# Side-chain edits in a minibinder against RNA 2',3'-cyclic phosphodiesterase

The surface this binder covered, on an RNA 2',3'-cyclic phosphodiesterase from Clostridiaceae, consisted of strands and an adjoining loop rich in leucine, isoleucine and proline. A largely polar helix ran along one side, and charged residues dotted the rim.

Target sequence: METEKRVFIAMELNSVHRENLKESQRRLAKDLEKGHIVPEENFHMTLAFLGEQNADAMHRILDAMVEVAVKTPIFLTYMGNLGEFSFPKGDTYFMGIRSTKELLLLEESLKDALGRRGFSIEERPFHPHITLVKKGKLLPQSEGLVSMNEKSHMPKLPILVDKLILFESIEDGEGTRYEPLHVEPLVAKRQEV

Starting binder, a helical protein of 63 residues: SEEEERLISQQERFVKEMLSSDVSDSTLEEMIDEYKEILEEEQYTPYAARILKMIAAIEERLQ

Backbone model:
Amino acid sequence: METEKRVFIAMELNSVHRENLKESQRRLAKDLEKGHIVPEENFHMTLAFLGEQNADAMHRILDAMVEVAVKTPIFLTYMGNLGEFSFPKGDTYFMGIRSTKELLLLEESLKDALGRRGFSIEERPFHPHITLVKKGKLLPQSEGLVSMNEKSHMPKLPILVDKLILFESIEDGEGTRYEPLHVEPLVAKRQEV
Amino acid sequence: SEEEERLISQQERFVKEMLSSDVSDSTLEEMIDEYKEILEEEQYTPYAARILKMIAAIEERLQ
């Protein structure tokens, strides 16, 4: 196979987390003037963007995933607060994810393993998040994300991080879809050493 | 409210799924501590019995 694939490494979310995110997305959507609503099936948290990669690069990516996974115990993180990345032509609205020590170490370990294998890795600080809306703008009368975050007092839903997934990003006539190419489980930690 | 009910039900579903996985005892203890801290907040009093049930399920696995 000589065709390049557009790939990234992420955590996948199960149905209960997708439902939770969809509820937050609906609340956000009531205050939108414009924006592209991310389909529920596309919710994910990216750990590393890799872009277009050939078959030889795919082997190196898998090796990096195995190296990181075999030394990473299963851990928890949590849903956080709604946030935004501001851009001139529209904002990205997202659900933030709590930057636990384990999550930050996972992302750092993955960047290091990929970098040692020749991949160019972004050096910007890691801001764990799940995108809900792209190219968005809030209505002028919206009280904003701070107000939306303050209205919910329910406990934040935990997220079990138990595997790394390599996804292919596929663009077709109806939009973007993500296909899992490889799933690498993290280490069970029931008997700690 | 209906939204609050769905959110607490999501917590219950998560705990059930977590207890079916190979998480460490230290992870389970962290989760218990999180729920115990939540129980000290007055706003969660209507859900206290359900939160206590989740704690008990986690504690049962630890034994």

Every structure and binding outcome described here came from computation, and none was measured.

At the start, the binder's first helix lay against the target's V16 to R27 helix and its M154 to L160 stretch. The second helix reached target L76, Y78 and R98, while the binder's loops touched the edges of the site. Each candidate was made from, and compared with, the best design up to that point, called the baseline. All edits refer to binder positions.

1. F14N, in the first helix, made predicted affinity fall sharply. The phenylalanine had rested against target L76, P158, I159 and L160, and with asparagine there the binder could not be placed reliably. A small polar amide was probably a poor substitute for a broad ring on such a hydrophobic patch. The starting design remained the baseline.

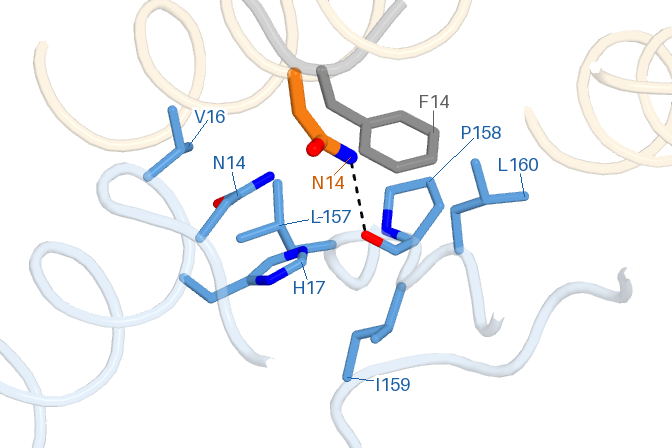
F14N, with the old side chain in gray, the new one in orange and target residues, including P158, I159 and L160, in blue. These views use one predicted model apiece and draw its polar contacts as dashes; the discussion ignores those that don't recur across predictions.

2. Y44F, in the loop after the second helix, ranked higher. Tyrosine had lain against target H153, M154 and P155 and hydrogen-bonded to the H153 backbone. Phenylalanine gave up that bond but kept the packing, which suggested that the ring was the useful part. Elsewhere, binder E30 gained a hydrogen bond to target Y78, and binder Y47 left target M154. Y44F was carried forward.

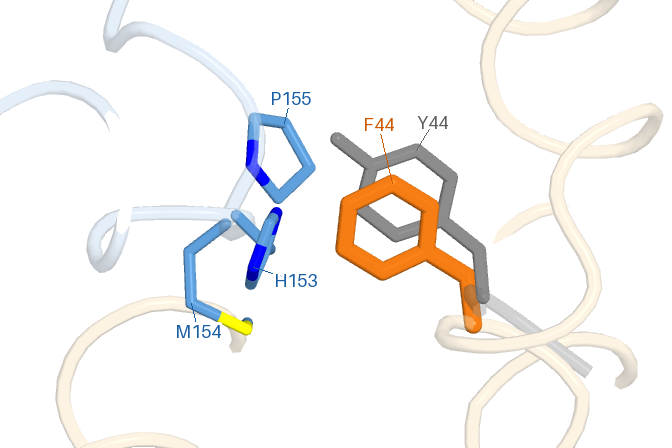
Y44F beside target H153, M154 and P155.

3. E4K + Q43K was expected to be a weaker binder. In the first helix, K4 still touched target M154 as the glutamate had, but loop residue K43 lost the glutamine's contact with target H153. Its neighbor F44 also came away from target H153, M154 and P155. A loosened loop may explain the decline, though neither edit could be blamed alone, and both were dropped.

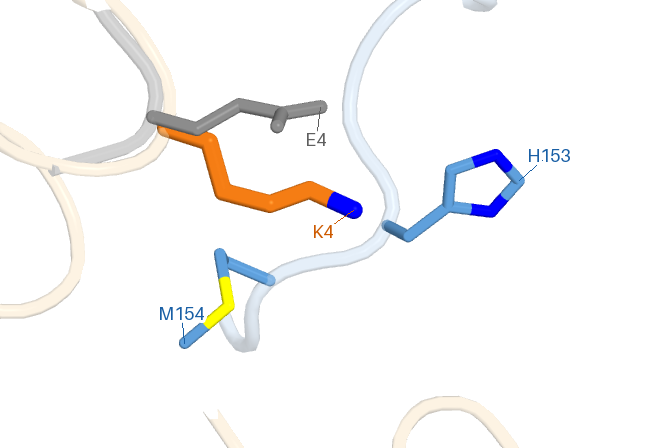
E4K near target H153 and M154.

4. Q11I + V23L ranked far lower, with no dependable bound structure. In the baseline, Q11 in the first helix hydrogen-bonded to the backbone of target P155 and K156 and leaned on L157, while loop residue V23 only grazed target I74, L160 and K189. Isoleucine's side chain cannot make those bonds, but its effect could not be separated from that of the larger loop residue. Neither edit was kept.

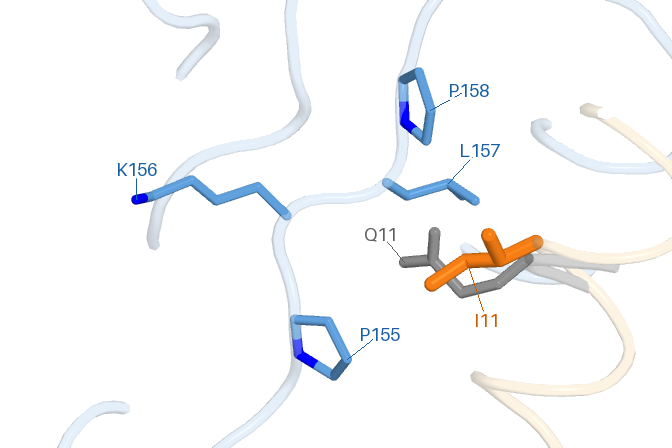
Q11I alongside target P155, K156, L157 and P158.

5. Y35P was predicted to weaken binding greatly. This tyrosine in the second helix had no lasting contact with the target, yet the candidate yielded no convincing complex. Proline lacks the backbone hydrogen that a helix relies on, so the likely damage was to the binder's own fold. The baseline stood.

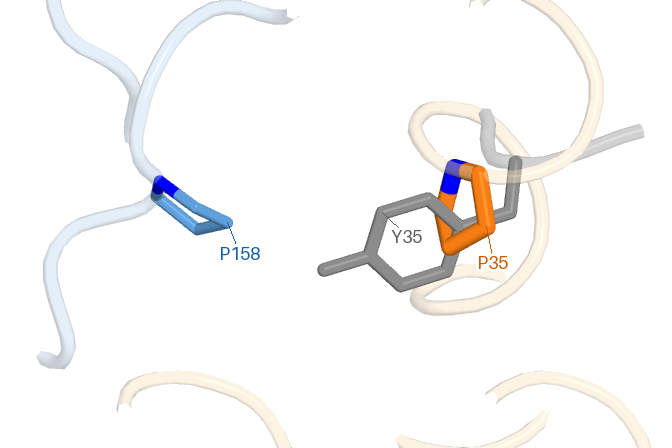
Y35P laid onto the earlier design's pose, near target P158.

6. D22L, in the loop between the first two helices, left predicted affinity about the same. Aspartate had touched target A188 and K189, with a hydrogen bond between its backbone and that of K189. Leucine retained only the A188 contact, so the link to K189 seemed to contribute little. The edit was not adopted.

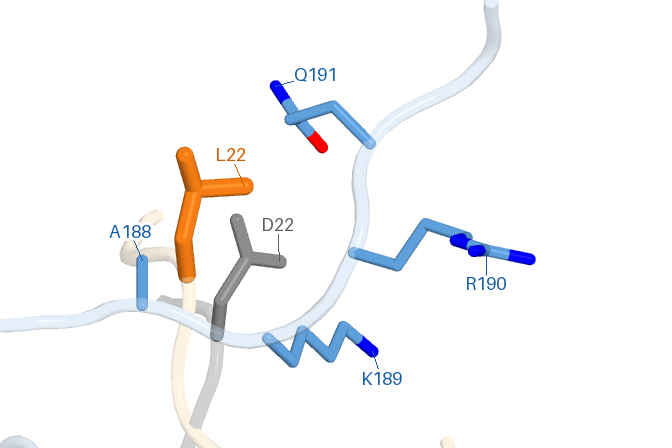
D22L with target A188, K189, R190 and Q191.

7. Q11F ranked about level with the baseline. The glutamine's hydrogen bonds to the target backbone disappeared, and the ring instead spread across target P155, K156, L157 and P158. Binder L7 picked up target P155, while binder F44 lost target H153. Broader packing may have roughly repaid the lost polar bonds. Glutamine stayed in place.

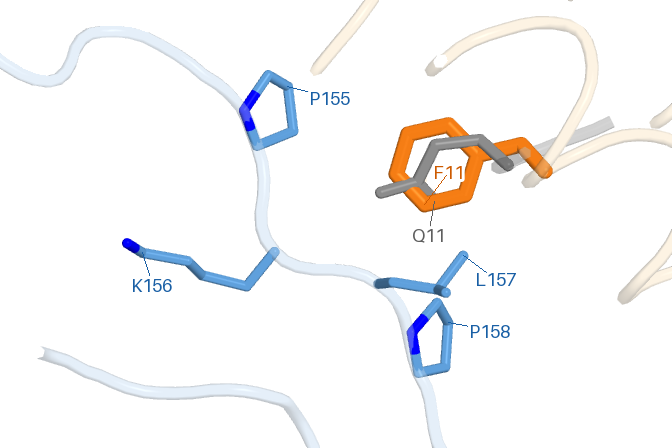
Q11F against the target stretch from P155 to P158.

8. D22E made no appreciable difference to predicted binding and was set aside. Glutamate preserved the negative charge on a longer arm, but like leucine it touched target A188 and let go of K189. Similar results from acidic and hydrophobic side chains pointed to a tolerant position at the rim.

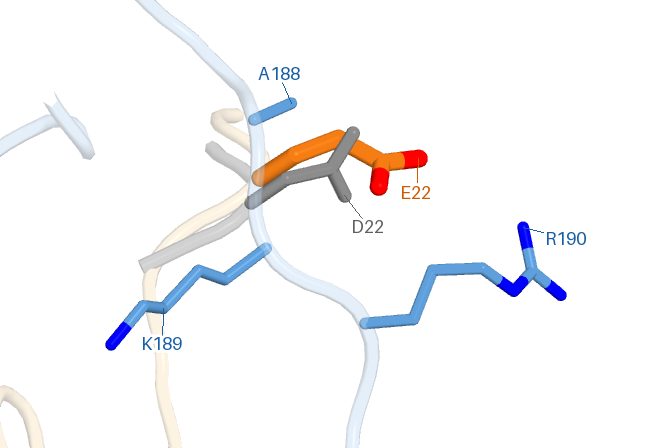
D22E next to target A188, K189 and R190.

9. With F14I, predicted affinity fell. The baseline's ring reached target H17, L76, P158, I159 and L160. Isoleucine kept H17 and P158 and added V16 and L157, but lost the rest, and binder M31 slipped off target P158. Hydrophobic character alone was apparently not enough without the ring's reach across the strands. F14 was retained.

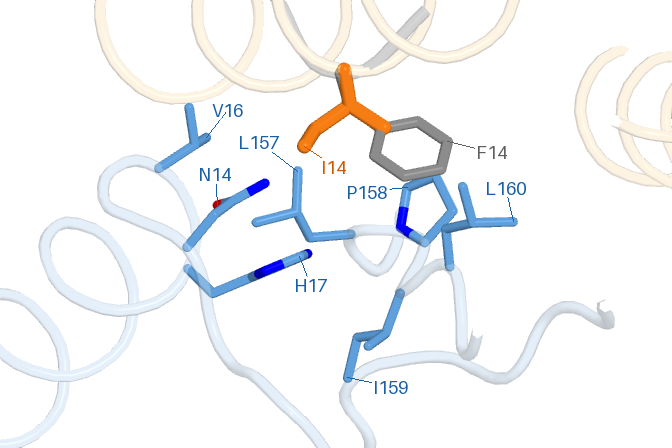
F14I among target V16, H17 and L157 to L160.

10. E4F, near the start of the first helix, ranked lower and was discarded. Glutamate had lain against target M154, whereas phenylalanine found no stable partner. Binder I8 moved onto M154, and binder F14 lost target L76. The ring may simply have been left exposed, in a spot better suited to a charged side chain.

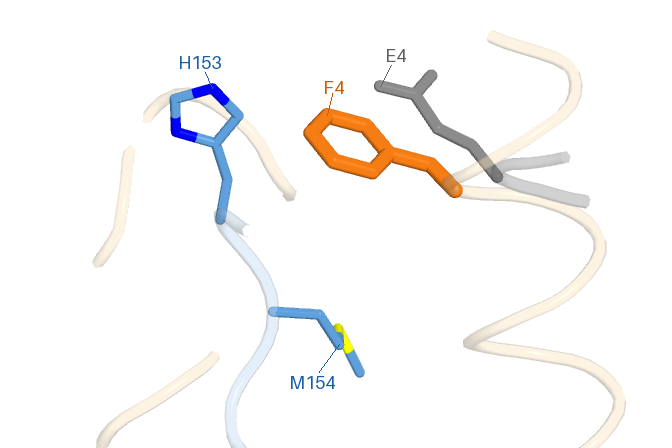
E4F beside target H153 and M154.

11. Q11M was expected to be a much weaker binder. Methionine could not reproduce the glutamine's hydrogen bonds to the backbone of target P155 and K156, and no trustworthy complex emerged. Phenylalanine had given up the same bonds without penalty, however, so the contacts did not explain the size of this drop. The baseline was unchanged.

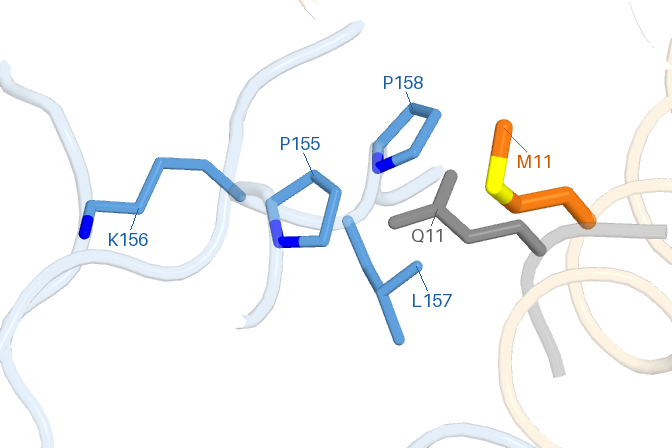
Q11M with target P155, K156, L157 and P158.

12. M31Y, in the second helix, sent predicted affinity steeply down. Methionine had nestled against target L76, Y78 and P158, and the tyrosine candidate could not be positioned with any certainty. A rigid ring with a polar tip probably did not fit the space that a flexible nonpolar chain had filled. M31 stayed.

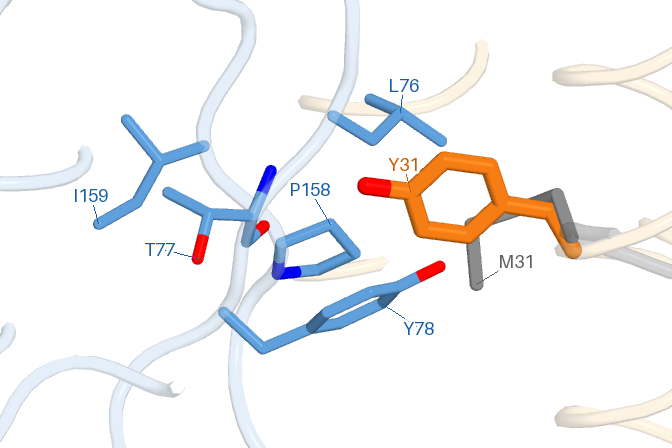
M31Y laid onto the earlier design's pose, by target L76, Y78 and P158.

13. E34R, also in the second helix, ranked about the same. It replaced a salt bridge to target R98 with a close approach of positive charges. The arginine also lay against target Y78 and hydrogen-bonded to the backbone of target K156, while binder E30 gained target L76. These additions may have offset the repulsion. The edit was not carried forward.

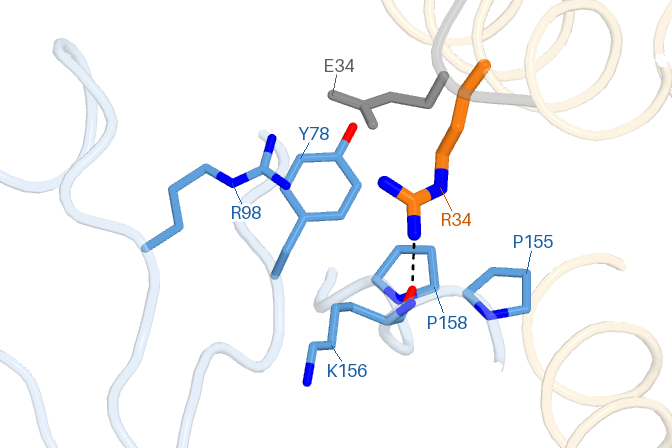
E34R with target Y78, R98 and K156.

14. S21K, in the loop after the first helix, was predicted to strengthen binding. Serine had only brushed target L160, whereas lysine lay along it and formed a salt bridge with target D162. Lysine's hydrocarbon stem and charged tip seemed well matched to a hydrophobic residue beside an acidic one. Binder D25 also gained a salt bridge to target K189. S21K joined Y44F in the baseline.

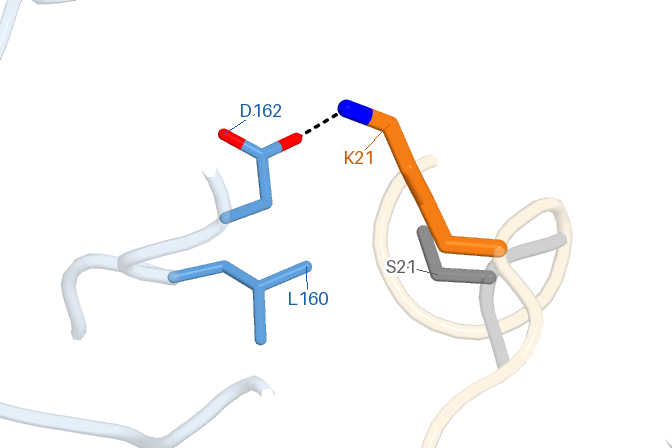
S21K beside target L160 and D162.

15. F14V + E34I ranked far below the baseline. Valine touched target V16, L157 and P158 but missed H17, L76, I159 and L160, which the ring had covered. I34 stayed on target Y78 without the salt bridge to R98. The earlier results at position 14 made valine the likelier cause, although this pairing could not establish that. Both edits were dropped.

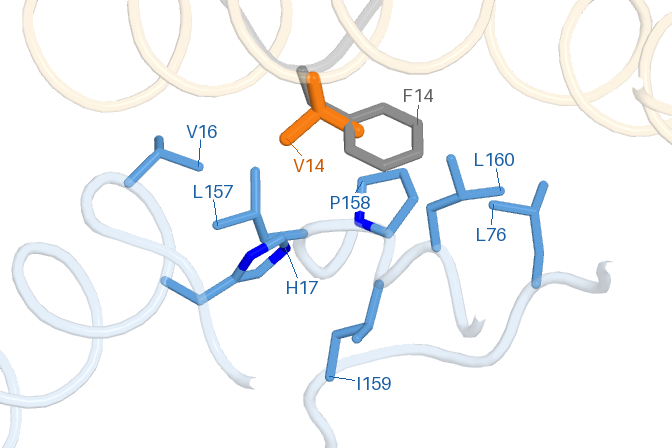
F14V among target V16, H17, L76 and L157 to L160.

16. With Q11L + Y35L, predicted affinity rose. L11 traded the glutamine's backbone hydrogen bonds for nonpolar contact with target L157 and P158. Y35 had skimmed target P158, and L35 made no persistent target contact. Binder E3, L7 and V23 gained target M154, P155 and I74 respectively, while the salt bridge to target R98 and packing on target H153 were lost. The binder may have settled more snugly onto the hydrophobic surface, but neither edit was tested alone. Both entered the baseline.

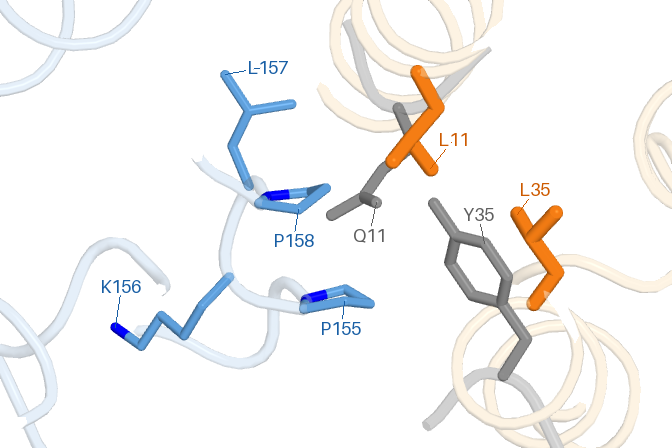
Q11L + Y35L with target P155, K156, L157 and P158.

17. E4A + L11Q ranked lower and was not kept. Alanine scarcely reached target M154, where glutamate had rested, and the restored glutamine only grazed target K156, L157 and P158. Binder D22 also lost a salt bridge to target R190. The result was consistent with leucine's packing on L157 and P158 being useful, though the shorter side chain at position 4 could also have been responsible.

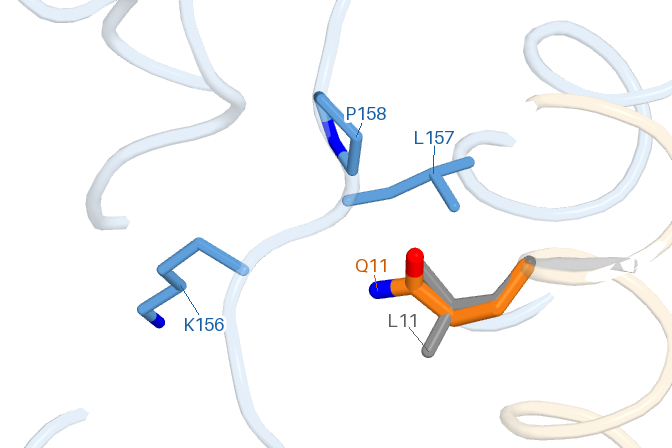
L11Q near target K156, L157 and P158.

The best design overall was candidate 16, carrying Q11L + S21K + Y35L + Y44F. It ranked far higher than the start, and its interface was predicted with confidence.

Final sequence: SEEEERLISQLERFVKEMLSKDVSDSTLEEMIDELKEILEEEQFTPYAARILKMIAAIEERLQ

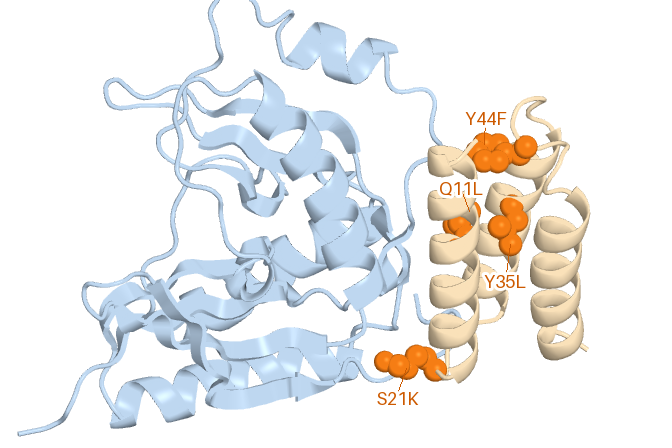
The final complex, with the target in pale blue, the binder in pale orange and the side chains that differ from the start as orange spheres.

Against this target, the predictions favored a well-fitted hydrophobic center. Binder F14 spanned target H17, L76 and P158 to L160, with the flexible M31 sharing L76 and P158. At binder position 44, phenylalanine was preferred to tyrosine over target M154 and P155. Leucine at position 11 did well on target L157 and P158 when paired with L35, but other hydrophobic residues at 11 gave level or far lower rankings, so they were not interchangeable.

At the rim, the predictions favored lysine at binder position 21, within reach of target L160 and D162, and keeping glutamate at position 4 against target M154. Positions 22 and 34 tolerated the single edits tried. The changes to avoid were a smaller side chain at 14, tyrosine at 31, methionine at 11, phenylalanine at 4, paired lysines at 4 and 43, and proline within the second helix, even at a position that hardly met the target.